Nanobody design against an Aspergillus ABM domain-containing protein

The target is an ABM domain-containing protein from Aspergillus subgenus Circumdati.

Target sequence: MYRSPWIDCMEENRFTMAPIHLIATLRPAAGKEQLLREVLRQTVDRVADIEIGCLTFLLTETRGDDVVVVFKVIERWLNLEALEQHHGRDWLQQMYQTFKDNELLDGTERIEHLTLIAGFVAR

Starting nanobody, numbered sequentially rather than by an antibody scheme: QVQLQESGGGLVQPGGSLRLSCAASGFTLPYYSYRWYRQAPGEEREFVAFISFGGGSTNYADSVKGRFTISRDNGKNTLYLQMNSLKPEDTAVYFCVARSFFFDESWGQGTQVTVSS

A model of the two together, with the target as the first chain:
């Protein structure tokens, strides 16, 4: 029994033009909240200026009384190639070195790849 | 753009003191780290002092520890290098350097310090 060319094409092309969805979580070390917020704000500006393949890049933080500050970056990328180009940027590597050299994080950045089930971007 | 301008250099006798200033314009002081470097004639630039983003930590070259102090005044947008117990080997042009979160550097023009009898 031969394998359908359609099935092979679909499996081999899962890196297609479908958007990539992810959330990055960053926990500031104690006393580093303002510095980490500003590094991340400036990162948003660089992504907006440089990353043509970025569809969404939203910096958010937890809210509420007595809530420990946690930053979430909500990201959509045109495809895997766009995301890989972003991850290869020298300035992004330098940002991560700044995190390390200045002990900005409590623990490590967590990145979650998400599968879109339903929703919309804008009305 | 960021601009750095050093001042406060001059001629001083051994054992004397000077305070160098680095006026910074076009940015917010806590969002950069800062270094002082110095360069004597015919020598390579040498690290002198460092103050971190936010000002929470400092570091010094062994040759100046205990004699030099880096500090900042956010209200005046100015960095300082207080230099005490100066020695002839401290004679150099002193440079203020700002480094961004992404390792972009801005250098001042330098100020001459001469320690001589």
């Amino acid at each position: 029994m031969y394998r359908s060319p359609w099935i092979d094409c679909m499996e081999e092309n899962r890196f297609t033009m479908a958007p990539i969805h992810l959330i990055a979580t960053l926990r500031p070390a104690a006393g580093k909240e303002q510095l980490l917020r500003e590094v991340l704000r400036q990162t948003v500006d660089r992504v907006a200026d440089i990353e043509i393949g970025c569809l969404t890049f939203l910096l958010t933080e937890t809210r509420g009384d007595d809530v420990v500050v946690v930053f979430k970056v909500i990201e959509r990328w045109l495809n895997l190639e766009a995301l890989e180009q972003h991850h290869g940027r020298d300035w992004l590597q330098q940002m991560y070195q700044t995190f390390k050299d200045n002990e900005l994080l409590d623990g490590t950045e967590r990145i979650e790849h998400l599968t879109l089930i339903a929703g919309f971007v804008a009305r | 753009q960021v601009q750095l301008q050093e001042s406060g250099g001059g001629l001083v006798q051994p054992g004397g003191s000077l305070r160098l200033s680095c006026a910074a314009s076009g940015f917010t002081l806590p969002y950069y780290s800062y270094r002082w470097y110095r360069q004597a004639p015919g020598e390579e630039r040498e690290f002198v002092a460092f103050i971190s983003f936010g000002g929470g930590s400092t570091n010094y070259a062994d040759s100046v520890k205990g004699r030099f102090t880096i500090s900042r005044d956010n209200g005046k947008n100015t960095l300082y290098l207080q230099m005490n117990s100066l020695k002839p080997e401290d004679t150099a042009v002193y440079f203020c350097v700002a480094r961004s979160f992404f390792f972009d550097e801005s250098w001042g023009q330098g100020t001459q310090v001469t320690v001589s009898s």

Nothing here is measured in a laboratory; every structure and every effect on binding is a computed prediction.

What does F101M do to the binder's CDR3, where F101 lies against target L35, E38, V39, Q42 and T98 and hydrogen-bonds to T98 through its backbone? It is predicted to impair binding severely. The variant cannot be placed reliably, perhaps because flexible methionine anchors this loop less firmly than a broad ring.

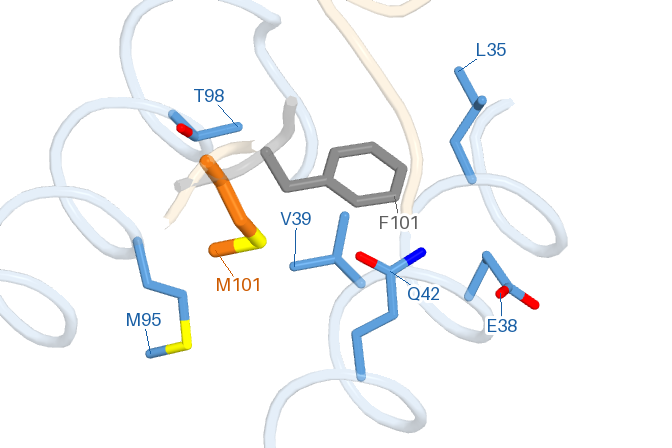
F101M near target L35, V39, Q42 and T98, with the old side chain gray, the new one orange and target residues blue. Dashes in these pictures mark polar contacts in a single prediction; the text goes by what most predictions agree on, which may be fewer bonds.

What if F101L comes with Y31D and F103G, when CDR1's Y31 touches target L35 and E38, and CDR3's F103 touches target Q94 and Q97? Predicted affinity decreases sharply. With no dependable structure and three rings gone together, no single mutation can be blamed.

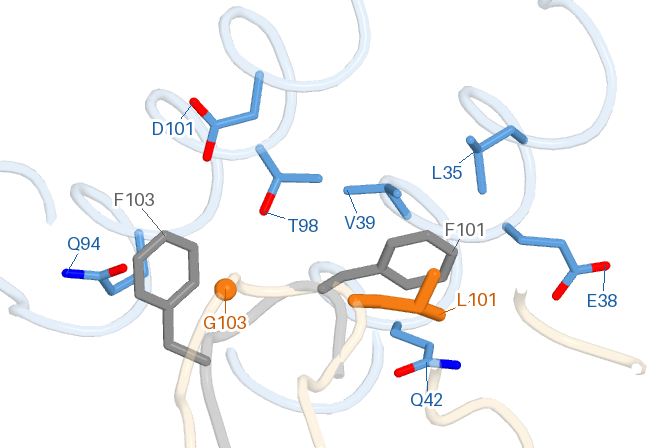
F101L and F103G near target V39, Q42, Q94 and T98.

How does F103G fare alone, removing the ring from target Q94 and Q97? It is predicted to improve binding and becomes the best design so far. Glycine only grazes Q94, but binder R99 gains a hydrogen bond to it. Losing the ring may give the arginine access to this polar patch.

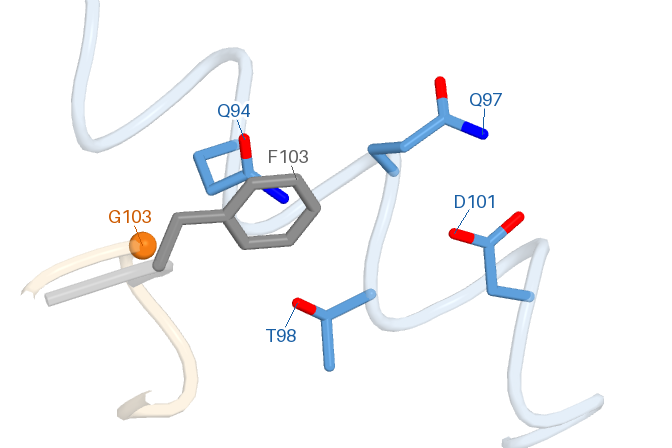
F103G near target Q94 and Q97.

With that glycine in place, what follows from F101V and G103L, which alter the contact with target E38, V39, Q42 and T98 and add bulk beside Q94? The pair is predicted to destabilize the complex greatly. No trustworthy arrangement emerges; valine may be too short, or leucine may crowd R99.

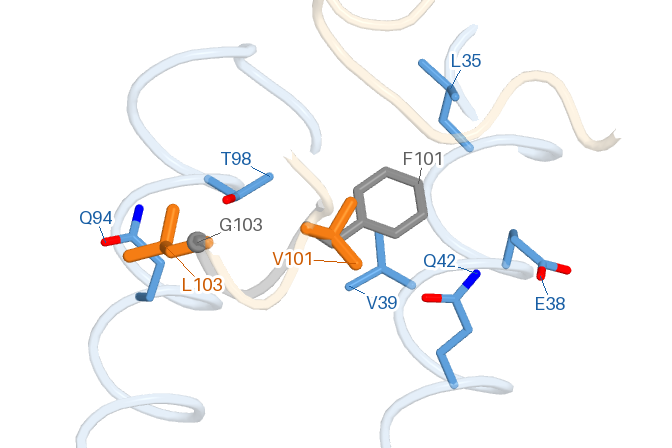
F101V and G103L near target V39, Q42 and Q94, with the variant overlaid on the earlier pose.

Does F101M, at the same contact with target V39 and its neighbors, behave differently alongside G103? The variant is predicted to bind far more weakly. Its position is again uncertain, suggesting that this background still relies on the ring.

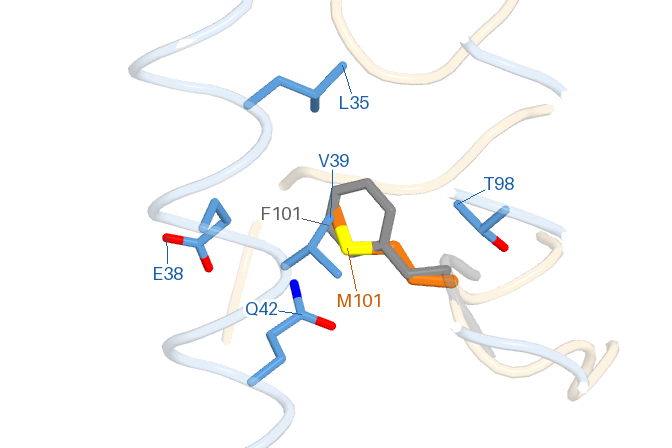
F101M near target E38, V39, Q42 and T98.

What about S33D and Y34L in CDR1 with S57T in CDR2, all at positions lacking consistent contact with the target? Predicted affinity decreases. D33 brushes target N102, while L34 and T57 make no lasting contacts. These observations do not explain the loss.

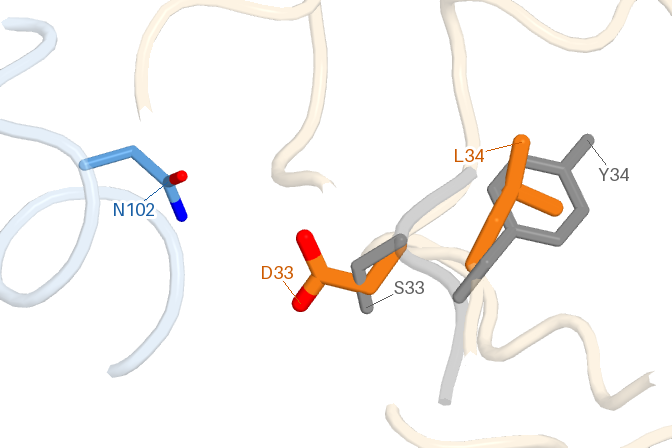
S33D and Y34L with target N102.

Suppose Y31W enlarges the ring against target L35 and E38, while F101M replaces the one against V39 and Q42? A large drop in affinity is predicted, and the binding mode is unresolved. Since F101M alone does similar damage, this says little about tryptophan.

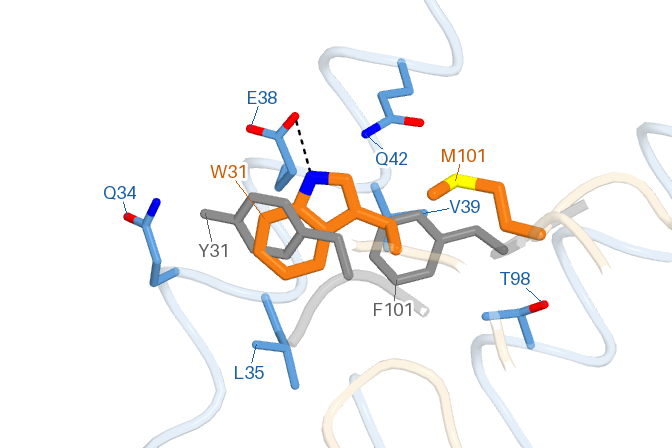
Y31W and F101M near target L35, E38, V39 and Q42.

How does F101N change the contact with target E38, V39, Q42 and T98? It is predicted to impair binding heavily. No convincing complex forms in the model, plausibly because a small polar amide covers V39 poorly.

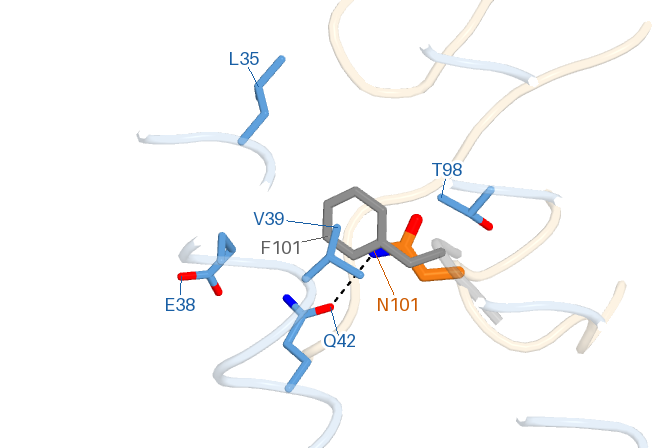
F101N near target E38, V39, Q42 and T98.

In CDR2, F53 rests against target L35, T98 and N102, so what does F53D do? Predicted affinity decreases steeply. The nanobody has no well-defined position, and the likely cause is a charge replacing the greasy surface that covered L35.

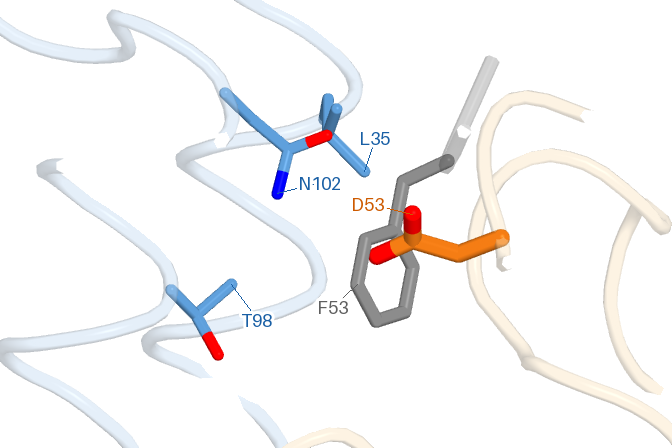
F53D near target L35, T98 and N102.

And F53Y, which adds only a hydroxyl to that ring? It is predicted to bind much more weakly. Tyrosine still touches target L35, T98 and N102, so the contacts offer no explanation, though burying a hydroxyl without a partner could be costly.

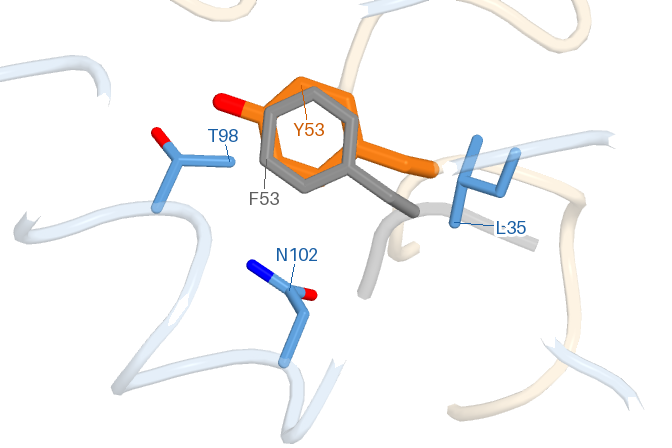
F53Y near target L35, T98 and N102.

What happens when Y31H and F101Y, along target E38, join F102Y, which alters the CDR3 ring lying among target Q42, T43, R46, W91 and M95? The combination is predicted to destabilize the complex severely. No reliable pose remains. Added polarity at hydrophobic contacts may be responsible, but the three effects cannot be separated.

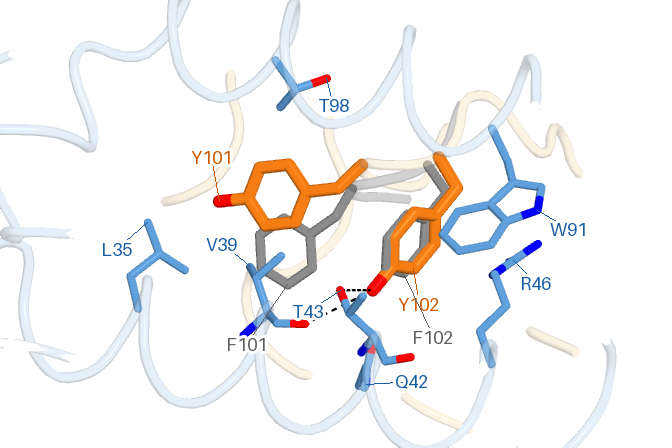
F101Y and F102Y near target V39, Q42, T43, R46 and W91.

What of Y31D, F101M and G103K, at positions touching target L35, V39 and Q94, respectively? Predicted affinity falls a long way, and the placement is doubtful. Aspartate might repel target E38, although F101M could account for the loss by itself.

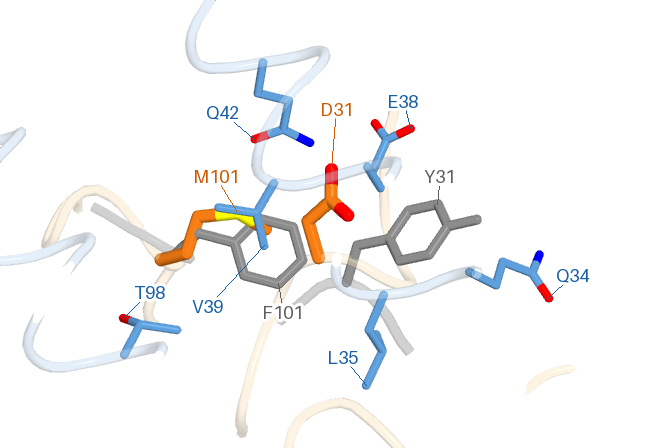
Y31D and F101M near target L35, E38, V39 and Q42, with the variant superimposed on the earlier pose.

How do Y31F and F53I, both beside target L35, fare with F102K in the site lined by W91 and M95? They are predicted to impair binding greatly, leaving no credible pose. Lysine is a reasonable suspect, since it brings positive charge into a partly hydrophobic site next to target R46.

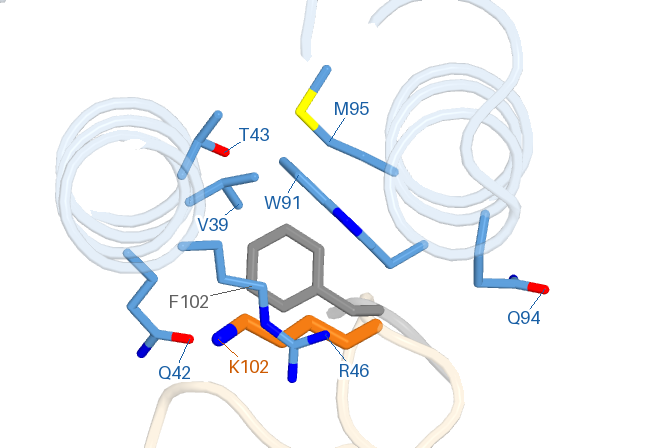
F102K near target R46, W91 and M95, with the variant overlaid on the earlier pose.

What if F53L, against target L35, T98 and N102, accompanies G54W, where glycine just reaches L35? This variant is predicted to bind far more weakly. Its structure is uncertain; tryptophan may not fit the tight CDR2 turn, though neither mutation is tested alone.

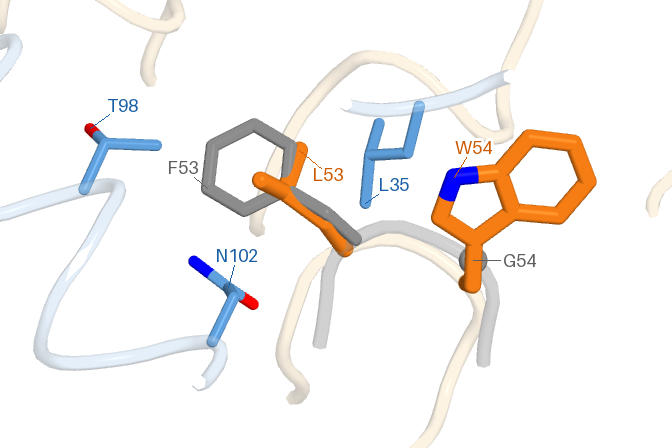
F53L and G54W near target L35, T98 and N102.

What results from pairing S57T, at a position with no regular target contact, with F101M beside target V39 and Q42? Predicted affinity decreases markedly. The model finds no settled arrangement, so threonine apparently does not compensate for the missing ring.

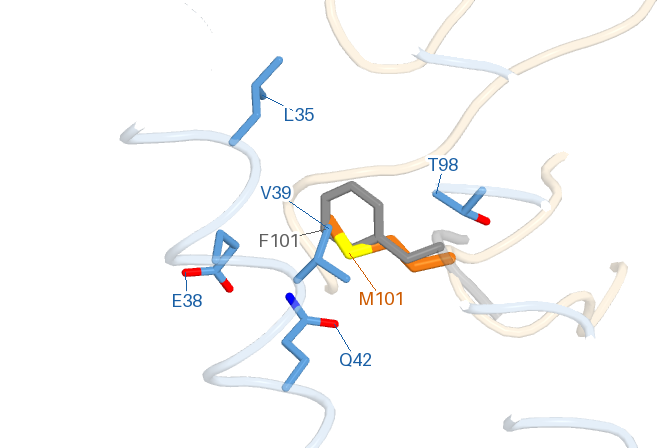
F101M near target E38, V39, Q42 and T98.

And if S33D, replacing another serine without a stable target contact, is combined with S57T and F101M? The three are predicted to stabilize the complex, and they carry forward into the best design so far. D33 hydrogen-bonds to target N102, despite sitting near the like-charged D101, and T57 hydrogen-bonds to target E103. M101 touches V39 and Q42 and keeps the backbone bond to T98. Binder L29 and P30 now reach Q42, and P30 also meets E38, while binder D104 loses its salt bridge to target R46.

Only S33D separates this variant from the previous one, so it makes the difference in this background, perhaps by securing a shifted fit that suits methionine. Its earlier combination with Y34L and S57T shows that it guarantees no gain.

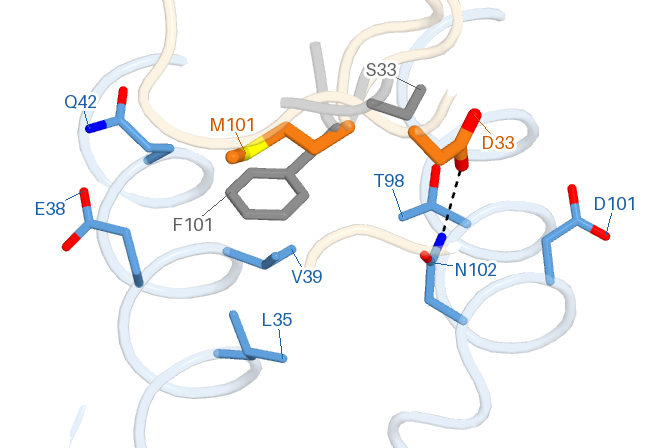
S33D and F101M near target V39, Q42, T98, D101 and N102.

From there, what do T57K and F102Y do, given that T57 bonds to target E103 and F102 nestles against W91 and M95? The variant is predicted to bind more weakly. K57 forms a salt bridge with E103 and a hydrogen bond to the backbone of target D101. Y102 hydrogen-bonds to T43 and the backbones of Q42 and T43, while binder L29 loses Q42. The new bonds may not repay the cost of stripping water from these polar groups.

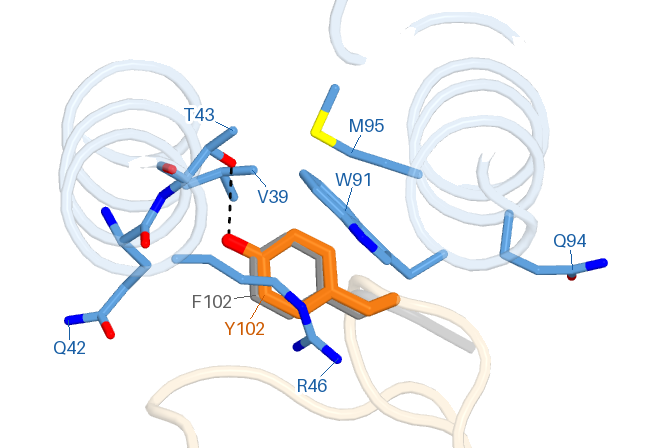
F102Y near target Q42, T43, R46, W91 and M95.

What does R99Q do in CDR3, where arginine hydrogen-bonds to target T98 and to both the side chain and backbone of Q94? It is predicted to impair binding drastically. No dependable pose survives, probably because glutamine is shorter and has fewer hydrogen-bond donors.

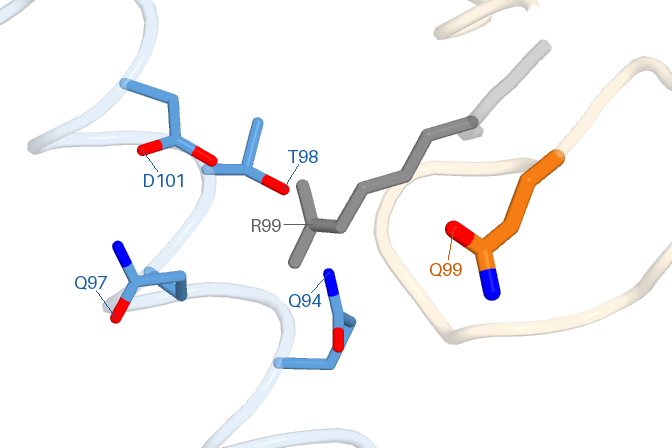
R99Q near target Q94 and T98.

What about S52G with F53L, where S52 touches target N102, and F53 contacts L35, T98 and N102 and bonds to N102 through its backbone? Predicted affinity increases, and both mutations are kept. L53 preserves all those interactions, while G52 only skims N102. T57 switches its hydrogen bond from target E103 to K32, and D33 loses its bond to N102. Glycine may let CDR2 settle around the smaller leucine, but the credit belongs to the pair.

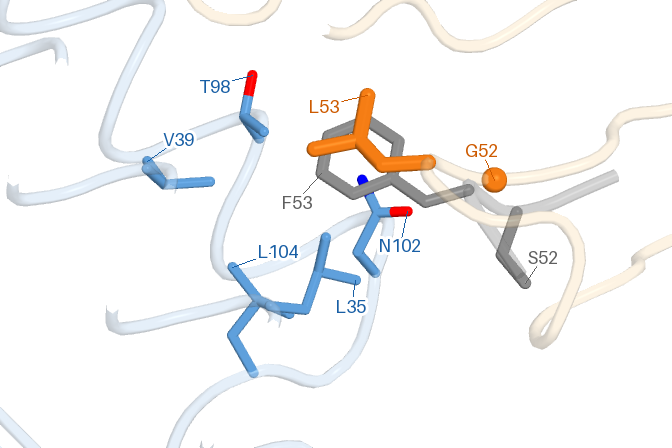
S52G and F53L near target L35, T98 and N102.

That variant is the best overall. It carries S33D, S52G, F53L, S57T, F101M and F103G, has a confidently modelled interface, and is predicted to bind far more tightly than the starting nanobody.

Final sequence: QVQLQESGGGLVQPGGSLRLSCAASGFTLPYYDYRWYRQAPGEEREFVAFIGLGGGTTNYADSVKGRFTISRDNGKNTLYLQMNSLKPEDTAVYFCVARSMFGDESWGQGTQVTVSS

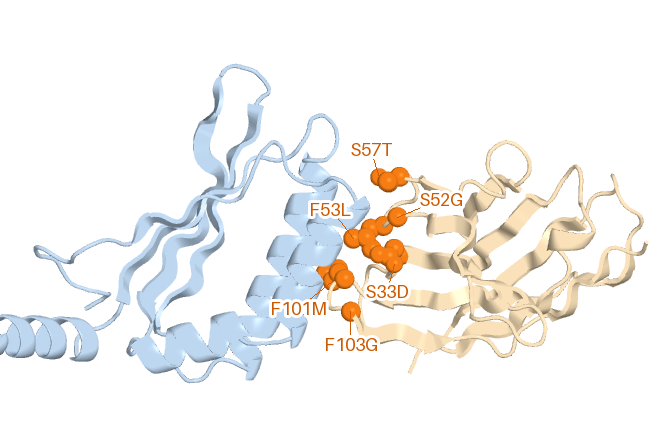
The final complex, with the target pale blue, the binder pale orange and side chains that differ from the start as orange spheres.

Against this largely helical site, the predictions favor hydrophobic side chains at three binder positions: phenylalanine at 102 against target W91 and M95, phenylalanine or methionine at 101 against V39 and Q42, and phenylalanine or leucine at 53 against L35. Methionine is favored only with D33 and T57, and leucine only in the design that also has G52. Binder Y31 and P30 extend the contact across target L35, E38 and Q42.

Around this core, the predictions favor arginine at binder position 99 to bond with target Q94 and T98, with glycine at 103 apparently leaving it room. Binder T57 bonds to target K32, while binder R35 forms a salt bridge with target D101, which binder F50 also touches. They disfavor aspartate or tyrosine at 53, asparagine at 101 and glutamine at 99. Bulk at 54 and polar groups at 102 also look risky, though these appear only in combinations. Extra hydrogen bonds alone do not ensure higher predicted affinity, and each mutation needs judging alongside its neighbors.